Target, a DUF6876 domain-containing protein from Chryseobacterium: MTKRIKRRNSANELYDNYTFPQKLIQYRNGIHITEGIYDIVHNENFSQIIDIICRHKKNFEVEIWKFSRQHENRFTLMASNTLNIPFLKLENIEADFYFDDLILIKKNRLICLPIEENLY

Starting binder, a nanobody (VHH) of 122 residues: QVQLQESGGGLVQAGGSLRLSCAVSGSISGFYSAGWYRQAPGKQREFVASIFLGEYTFYRDSVKGRFTISRDNAKNTVYLQMNSLKPEDTAVYYCNAKTTGPDGELESAPYWGQGTQVTVSS

The predicted pose of the binder on its target:
């Protein structure tokens, strides 16, 4: 059986059906998460990365967090403000994550998917 | 006071194209997030496409490859180019946006437009 080389799309492209505000889910450190984030944590082995984001001090009112594959099972986690000014870059994070990247929004005490940001 | 005005809707044959526009105006310096949603009679509103910071675009799977969201910062306008239209795309299309105030401060609550009708005949 030949392994098909799959295009490993952004997780944002698959997790795309969040069209109404829902009750937010309390997570950790006073941070709430959306249904989309909950699904990714539960389905995609993402709790390690969410925990890093939750523990990091607030730098801006709206923060863009991008988790991106470097190679194989090694990833970069980068955070910036809405003007693409970075304030954190962590490299060589080992993770068992299927997709090539995932973009998250942290604002106030909420973590959400970009598709959910327009709802809260 | 912020207003969103959709335009570009209408009647089109299946396989045709339309371009929707959503102009954002008022006491703002811009917008940083925008989306398109649609609602057919008797159905729930559903996500169509969104653009975040002008760089990140997201699409409902059923429109991927057919619809393109884009923005023109100089005009404070977001667009939805809809190609290869199908009768199931028939709906009222709504835009929303999150704006930056005149001071550059990010507003967290979205503003919504009033909608524009798109009708695709078979």

The site on the target includes a nonpolar patch (Val62, Ile64, Ile103, Ile105, Pro114 and Ile115), the polar residues Thr82, Asn84, Lys107, Glu117 and Asn118, and a stretch from Asn12 to Pro21. Numbering is sequential along each chain and follows no antibody scheme. All structures and outcomes here are computed rather than measured, so real binding may differ.

Each variant is compared with the reference, the best design so far, which at first is the starting binder.

## Variant 1: S33Y

Q: Is S33Y, in CDR1, predicted to improve complementarity with the target?

A: No, predicted binding worsens. The binder's Ser33 hydrogen-bonds to target Glu117 and Asn118, whereas with tyrosine the binder cannot be placed reliably. The ring may be too large to bring its hydroxyl to the same spot. Ser33 stays.

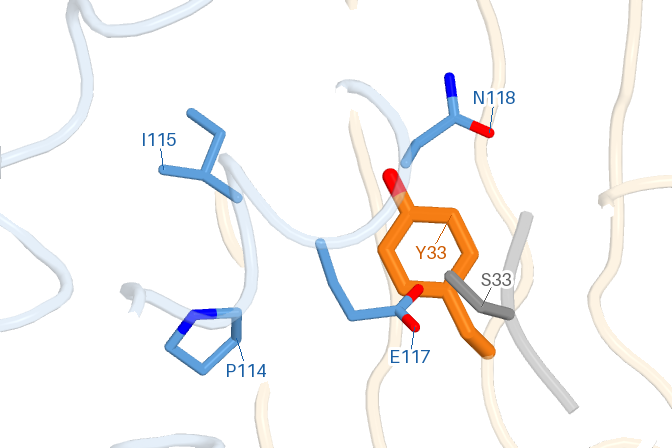
S33Y near target Pro114, Ile115, Glu117 and Asn118, with the old side chain gray, the new one orange and target residues blue. Only one of the repeated predictions is pictured each time, with dashes for its possible hydrogen bonds; some don't hold up in repeat predictions, and the text doesn't count them.

## Variant 2: S33K

Q: How does predicted affinity change with S33K?

A: Predicted affinity falls, and the edit is dropped. Lysine could in principle pair with target Glu117, but no dependable binding arrangement emerges. Since tyrosine and lysine are both much larger than serine, this position probably needs a small side chain.

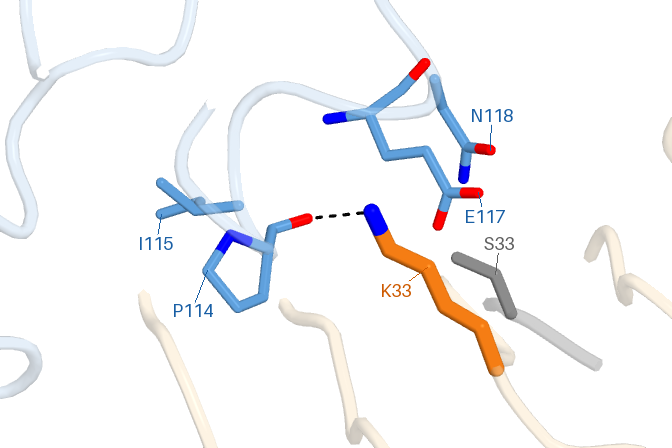
S33K beside target Pro114, Ile115, Glu117 and Asn118.

## Variant 3: S108N

Q: Is S108N, in CDR3, expected to favor binding or disfavor it?

A: Neither, it seems. The binder's Ser108 only grazes target Lys107 and Tyr120, while the new asparagine hydrogen-bonds to the target's own Asn108. Elsewhere, binder Phe52 gains contact with target Pro114, and binder Asp61 loses its backbone hydrogen bond to target Asp16. These changes may offset one another, and the reference stands.

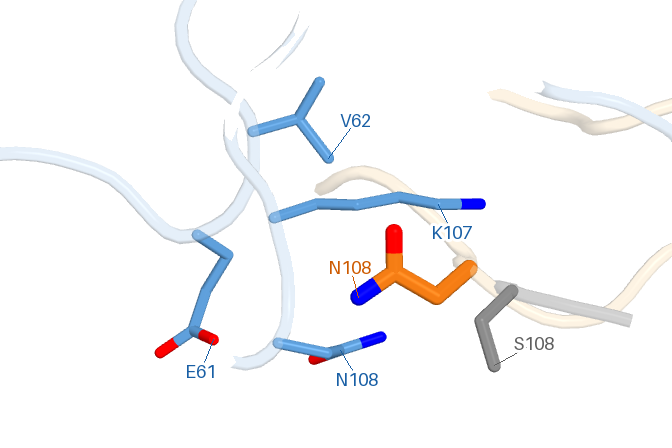
S108N with target Glu61, Val62, Lys107 and Asn108.

## Variant 4: F58L

Q: Does F58L, in CDR2, improve the modelled fit at the interface?

A: No, binding is predicted to weaken. The binder's Phe58 rests against target Asn12 and Pro114, and with leucine the binder's placement becomes uncertain. Leucine is nonpolar too, but it lacks the flat aromatic face that often stacks well on proline. Phe58 is retained.

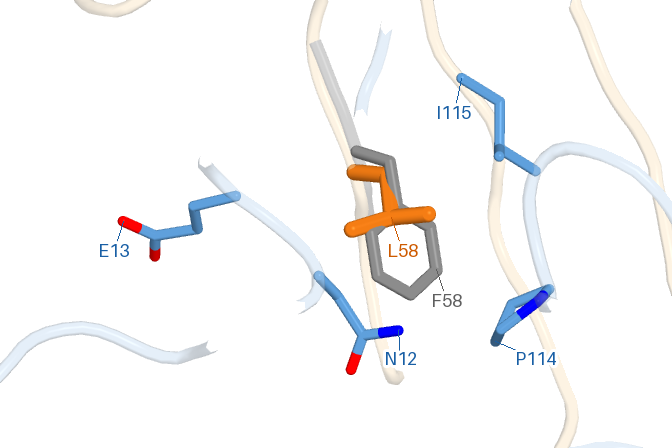
F58L near target Asn12, Glu13, Pro114 and Ile115.

## Variant 5: L53F

Q: What happens to predicted affinity with L53F, in CDR2?

A: Predicted affinity holds steady. The binder's Leu53 touches target Ile64 and Thr82; phenylalanine keeps Thr82 and trades Ile64 for Val62. Binder Tyr56 also gains a hydrogen bond to target Asn84. One nonpolar contact seems about as useful as the other, and the edit is not kept.

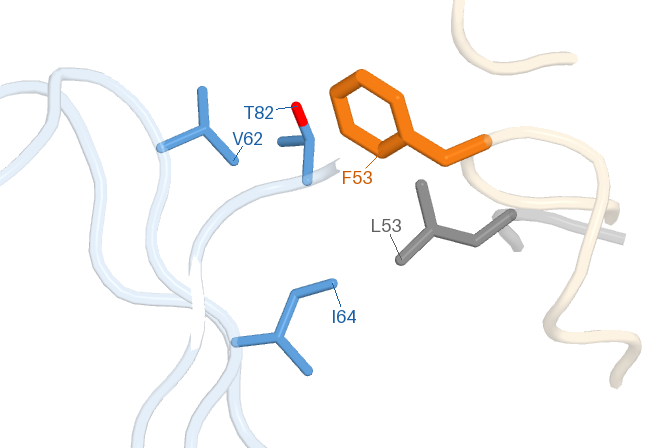
L53F with target Val62, Ile64 and Thr82.

## Variant 6: S108T

Q: Does S108T favor or disfavor predicted binding?

A: Apparently neither. Like serine, threonine only brushes the target, now at its Asn108. Binder Lys64 gains a salt bridge to target Asp16, while other contacts lapse, including that of binder Pro110 with target Asn118. Both edits at binder position 108 suggest a peripheral role, and serine stays.

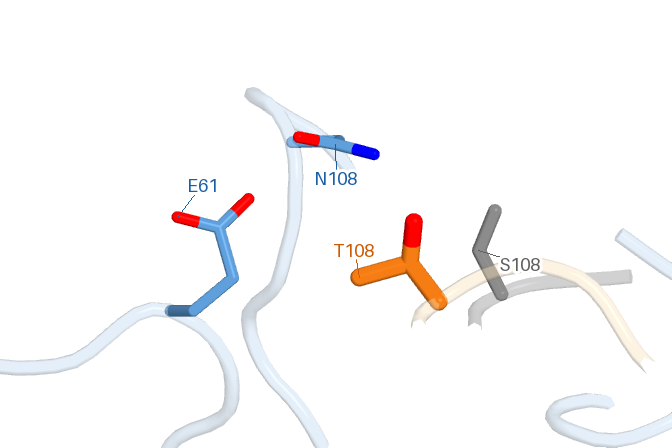
S108T beside target Glu61 and Asn108.

## Variant 7: P110S

Q: Is P110S, in CDR3, predicted to make the interface more complementary?

A: No, predicted binding is essentially unchanged. The binder's Pro110 lies against target Asn118, and serine instead hydrogen-bonds to that residue's backbone. The new bond may be balanced by losses, including the contacts of binder Tyr37 and Arg45 with target Leu119 and Phe20, respectively. The reference keeps proline.

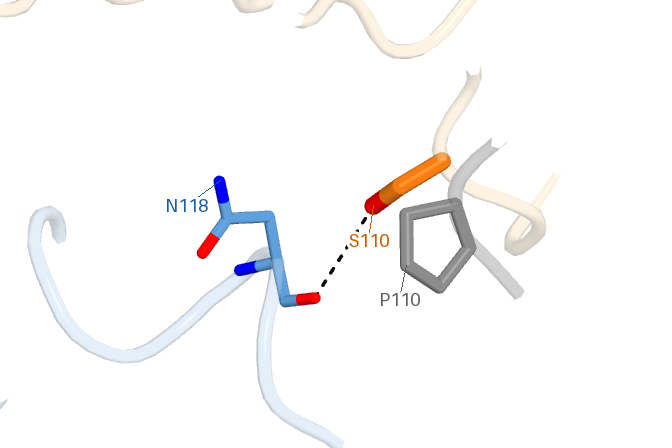
P110S next to target Asn118.

## Variant 8: F58M

Q: What change in predicted affinity follows from F58M?

A: Predicted affinity falls. With methionine replacing the ring that meets target Asn12 and Pro114, the complex has no trustworthy arrangement. Neither a branched nor a flexible nonpolar chain stands in for binder Phe58, which suggests that its aromatic shape matters. The edit is discarded.

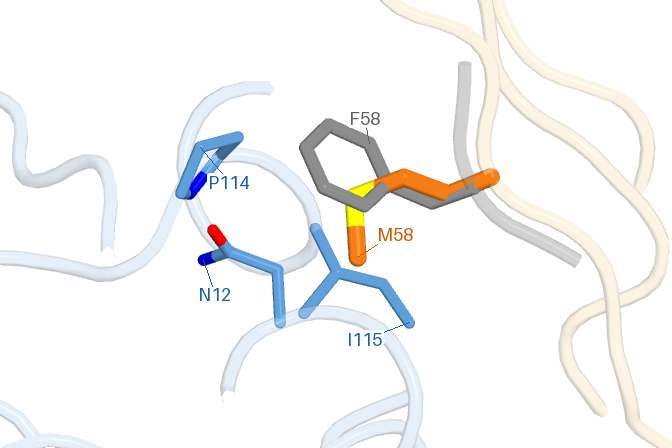
F58M near target Asn12, Pro114 and Ile115.

## Variant 9: N96H

Q: Is N96H, in CDR3, expected to help binding or hinder it?

A: Neither, by the prediction. The binder's Asn96 hydrogen-bonds to both the side chain and the backbone of target Asn118, and histidine keeps only the side-chain bond. Binder Ser33 and Ala34 lose their hydrogen bonds to the target, while binder Tyr32 settles against target Ile64, Thr82 and Glu117. The added packing may compensate for the lost bonds. Asn96 remains.

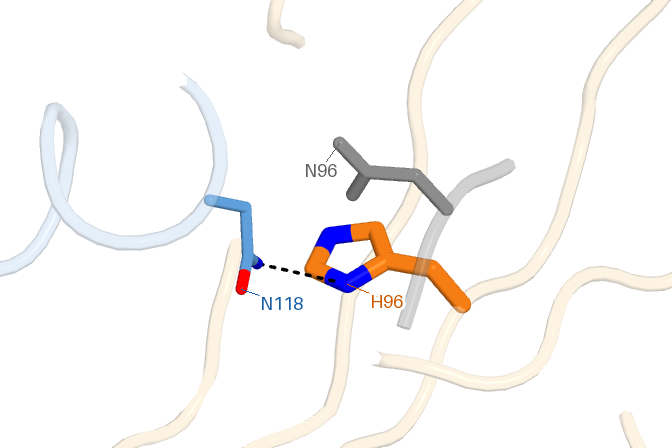
N96H next to target Asn118.

## Variant 10: K98R

Q: Does K98R, in CDR3, improve modelled complementarity?

A: No, predicted binding worsens. The binder's Lys98 forms a salt bridge with target Glu117, hydrogen-bonds to the backbones of target Glu117 and Tyr120, and touches target Asn118. It also sits near the like charge of target Lys107. Arginine leaves the binding geometry unresolved, perhaps because it keeps that repulsion while adding bulk. The reference is unchanged.

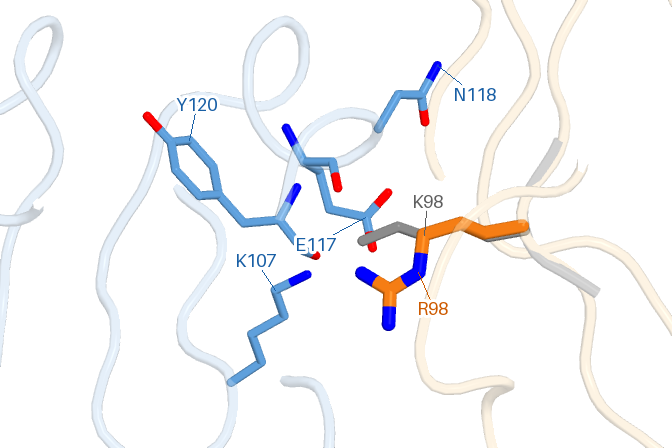
K98R laid onto the earlier design's pose, with target Lys107, Glu117, Asn118 and Tyr120.

## Variant 11: F52R

Q: How does predicted affinity respond to F52R, in CDR2?

A: Predicted affinity drops. The binder's Phe52 lies against target Ile64, Ile105 and Glu117, and the arginine variant finds no convincing position on the target. Burying a charge against isoleucines probably costs more than pairing with the glutamate could repay. The edit is set aside.

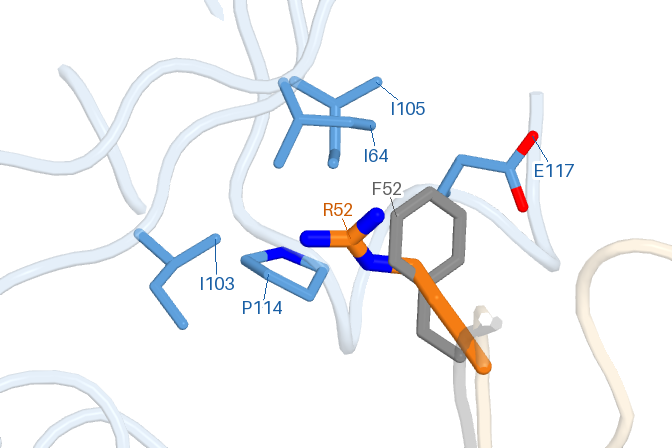
F52R laid onto the earlier design's pose, with target Ile64, Ile103, Ile105, Pro114 and Glu117.

## Variant 12: E55R

Q: Is E55R, in CDR2, predicted to favor binding or disfavor it?

A: Neither, it appears. The binder's Glu55 hydrogen-bonds to target Asn84, and arginine leans on the same residue without that bond. The partner is uncharged, which may be why reversing the charge matters so little. Glu55 stays.

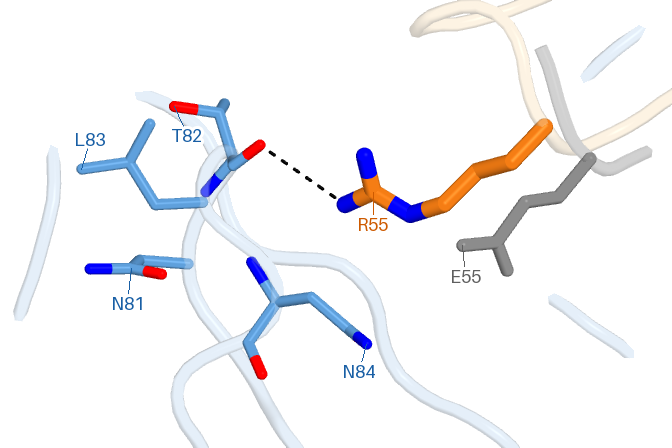
E55R with target Asn81, Thr82, Leu83 and Asn84.

## Variant 13: Y56F

Q: Does Y56F, in CDR2, improve the predicted fit with the target?

A: Yes, predicted binding improves greatly. The binder's Tyr56 contacts target Ile103, whereas phenylalanine reaches target Ile64 and Pro114 as well. Removing the hydroxyl probably lets the ring settle into the nonpolar patch without burying a polar group.

Binder Phe52 and Leu53 also gain contact with target Val62, although binder Leu106 loses it, and binder Arg45 gains a hydrogen bond to the backbone of target Thr19. This variant becomes the reference.

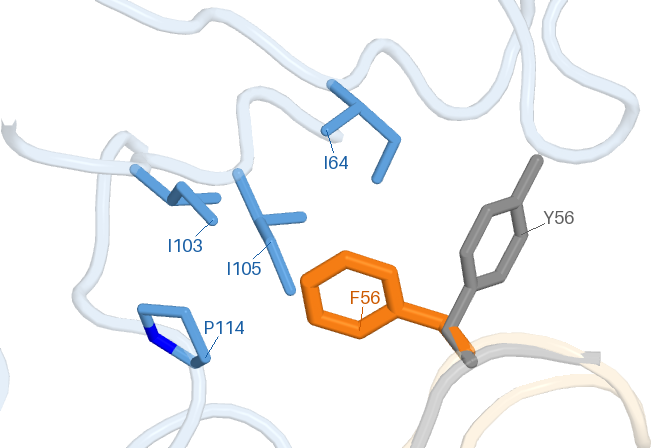
Y56F with target Ile64, Ile103, Ile105 and Pro114, the old binder laid onto the new pose.

## Variant 14: T100V

Q: What does T100V, in CDR3, do to predicted affinity?

A: Predicted affinity falls sharply. Neither threonine nor valine makes a lasting contact with the target, so direct contacts do not explain the result. Elsewhere, binder Phe56 leaves target Ile103 and Pro114 and meets target Asn84, while binder Leu53 loses target Val62. The threonine hydroxyl may help shape CDR3 and so affect the interface indirectly. The reference keeps Thr100.

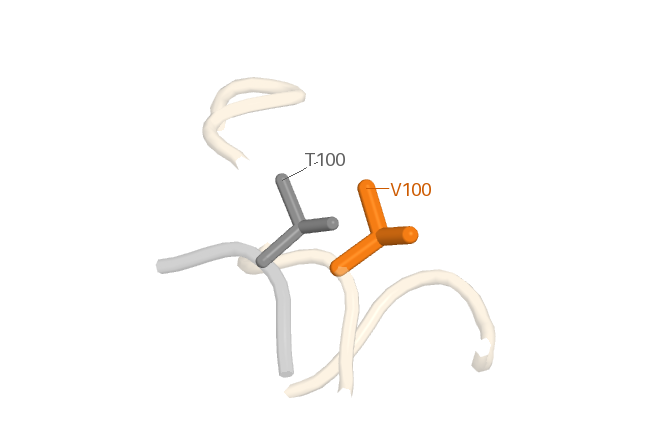
T100V, with no target residue close enough to be drawn.

## Variant 15: K98N

Q: Does K98N favor or disfavor modelled binding?

A: It strongly favors it in the prediction. Asparagine gives up lysine's salt bridge with target Glu117 and its bonds to the target backbone, and hydrogen-bonds to target Asn118 instead. The binder shifts: its Tyr32 now meets target Val62 and Thr82 and hydrogen-bonds to target Glu117, while its Ala34 and Arg45 lose hydrogen bonds.

Relief of the repulsion from target Lys107 is a plausible cause, and fits the poorer result with arginine. The shorter side chain and the shift may also contribute. K98N joins Y56F in the reference.

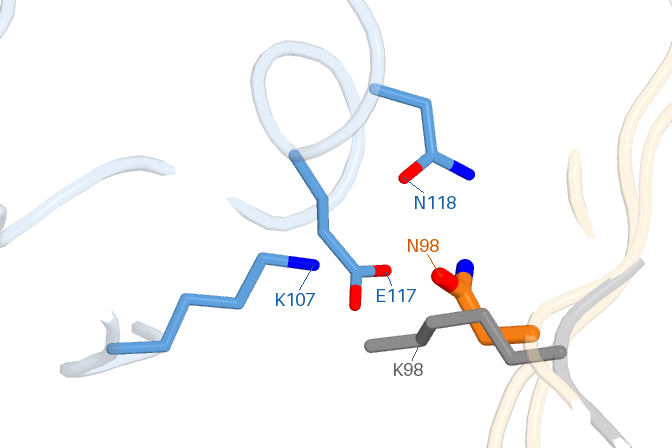
K98N with target Lys107, Glu117 and Asn118, the old binder laid onto the new pose.

## Variant 16: F52L

Q: Is F52L predicted to improve complementarity at the interface?

A: Yes, predicted binding improves. In the reference, binder Phe52 touches target Ile64 and Ile105; leucine keeps both and adds target Pro114. Binder Tyr32 and Asn98 also gain hydrogen bonds to target Lys107. Unlike arginine, leucine preserves the nonpolar character of this position, and its smaller size may let neighboring residues fit more closely. The edit is carried forward.

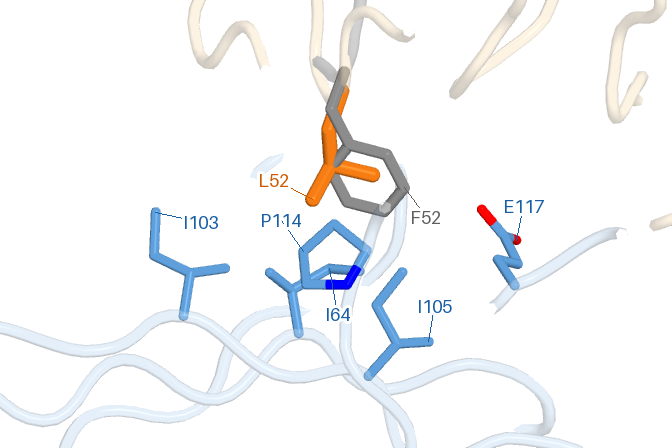
F52L with target Ile64, Ile103, Ile105, Pro114 and Glu117.

## What this target wants

The best design combines F52L, Y56F and K98N. It is predicted to bind far better than the starting binder, and its interface is modelled with confidence.

Final sequence: QVQLQESGGGLVQAGGSLRLSCAVSGSISGFYSAGWYRQAPGKQREFVASILLGEFTFYRDSVKGRFTISRDNAKNTVYLQMNSLKPEDTAVYYCNANTTGPDGELESAPYWGQGTQVTVSS

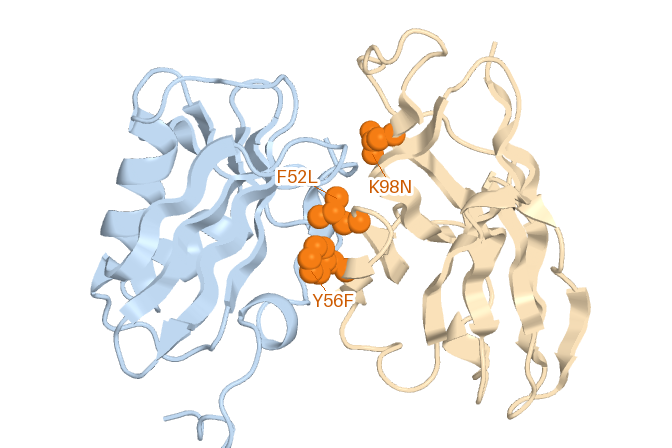
The whole final complex, with the target pale blue, the binder pale orange and the side chains that differ from the start as orange spheres.

The predictions favor a nonpolar CDR2 against the target's patch around Ile64, Ile103, Ile105 and Pro114. On the binder, that means leucine at 52, phenylalanine rather than tyrosine at 56, and an aromatic ring at 58, while position 53 accepts leucine or phenylalanine.

Against target Lys107, Glu117 and Asn118, they favor compact, neutral hydrogen-bonding side chains: binder Ser33, Asn96 and Asn98, with histidine tolerated at 96. Binder Tyr32 joins this network, and framework residues including Phe47, Arg60, Asp61 and Lys64 meet the target between Glu13 and Phe20, though no variant tests those residues.

The edits tried at binder positions 55, 108 and 110 make little predicted difference. The predictions argue against large side chains at 33, arginine at 52, leucine or methionine at 58, a positive charge at 98, and valine in place of Thr100, even though that threonine has no steady contact with the target.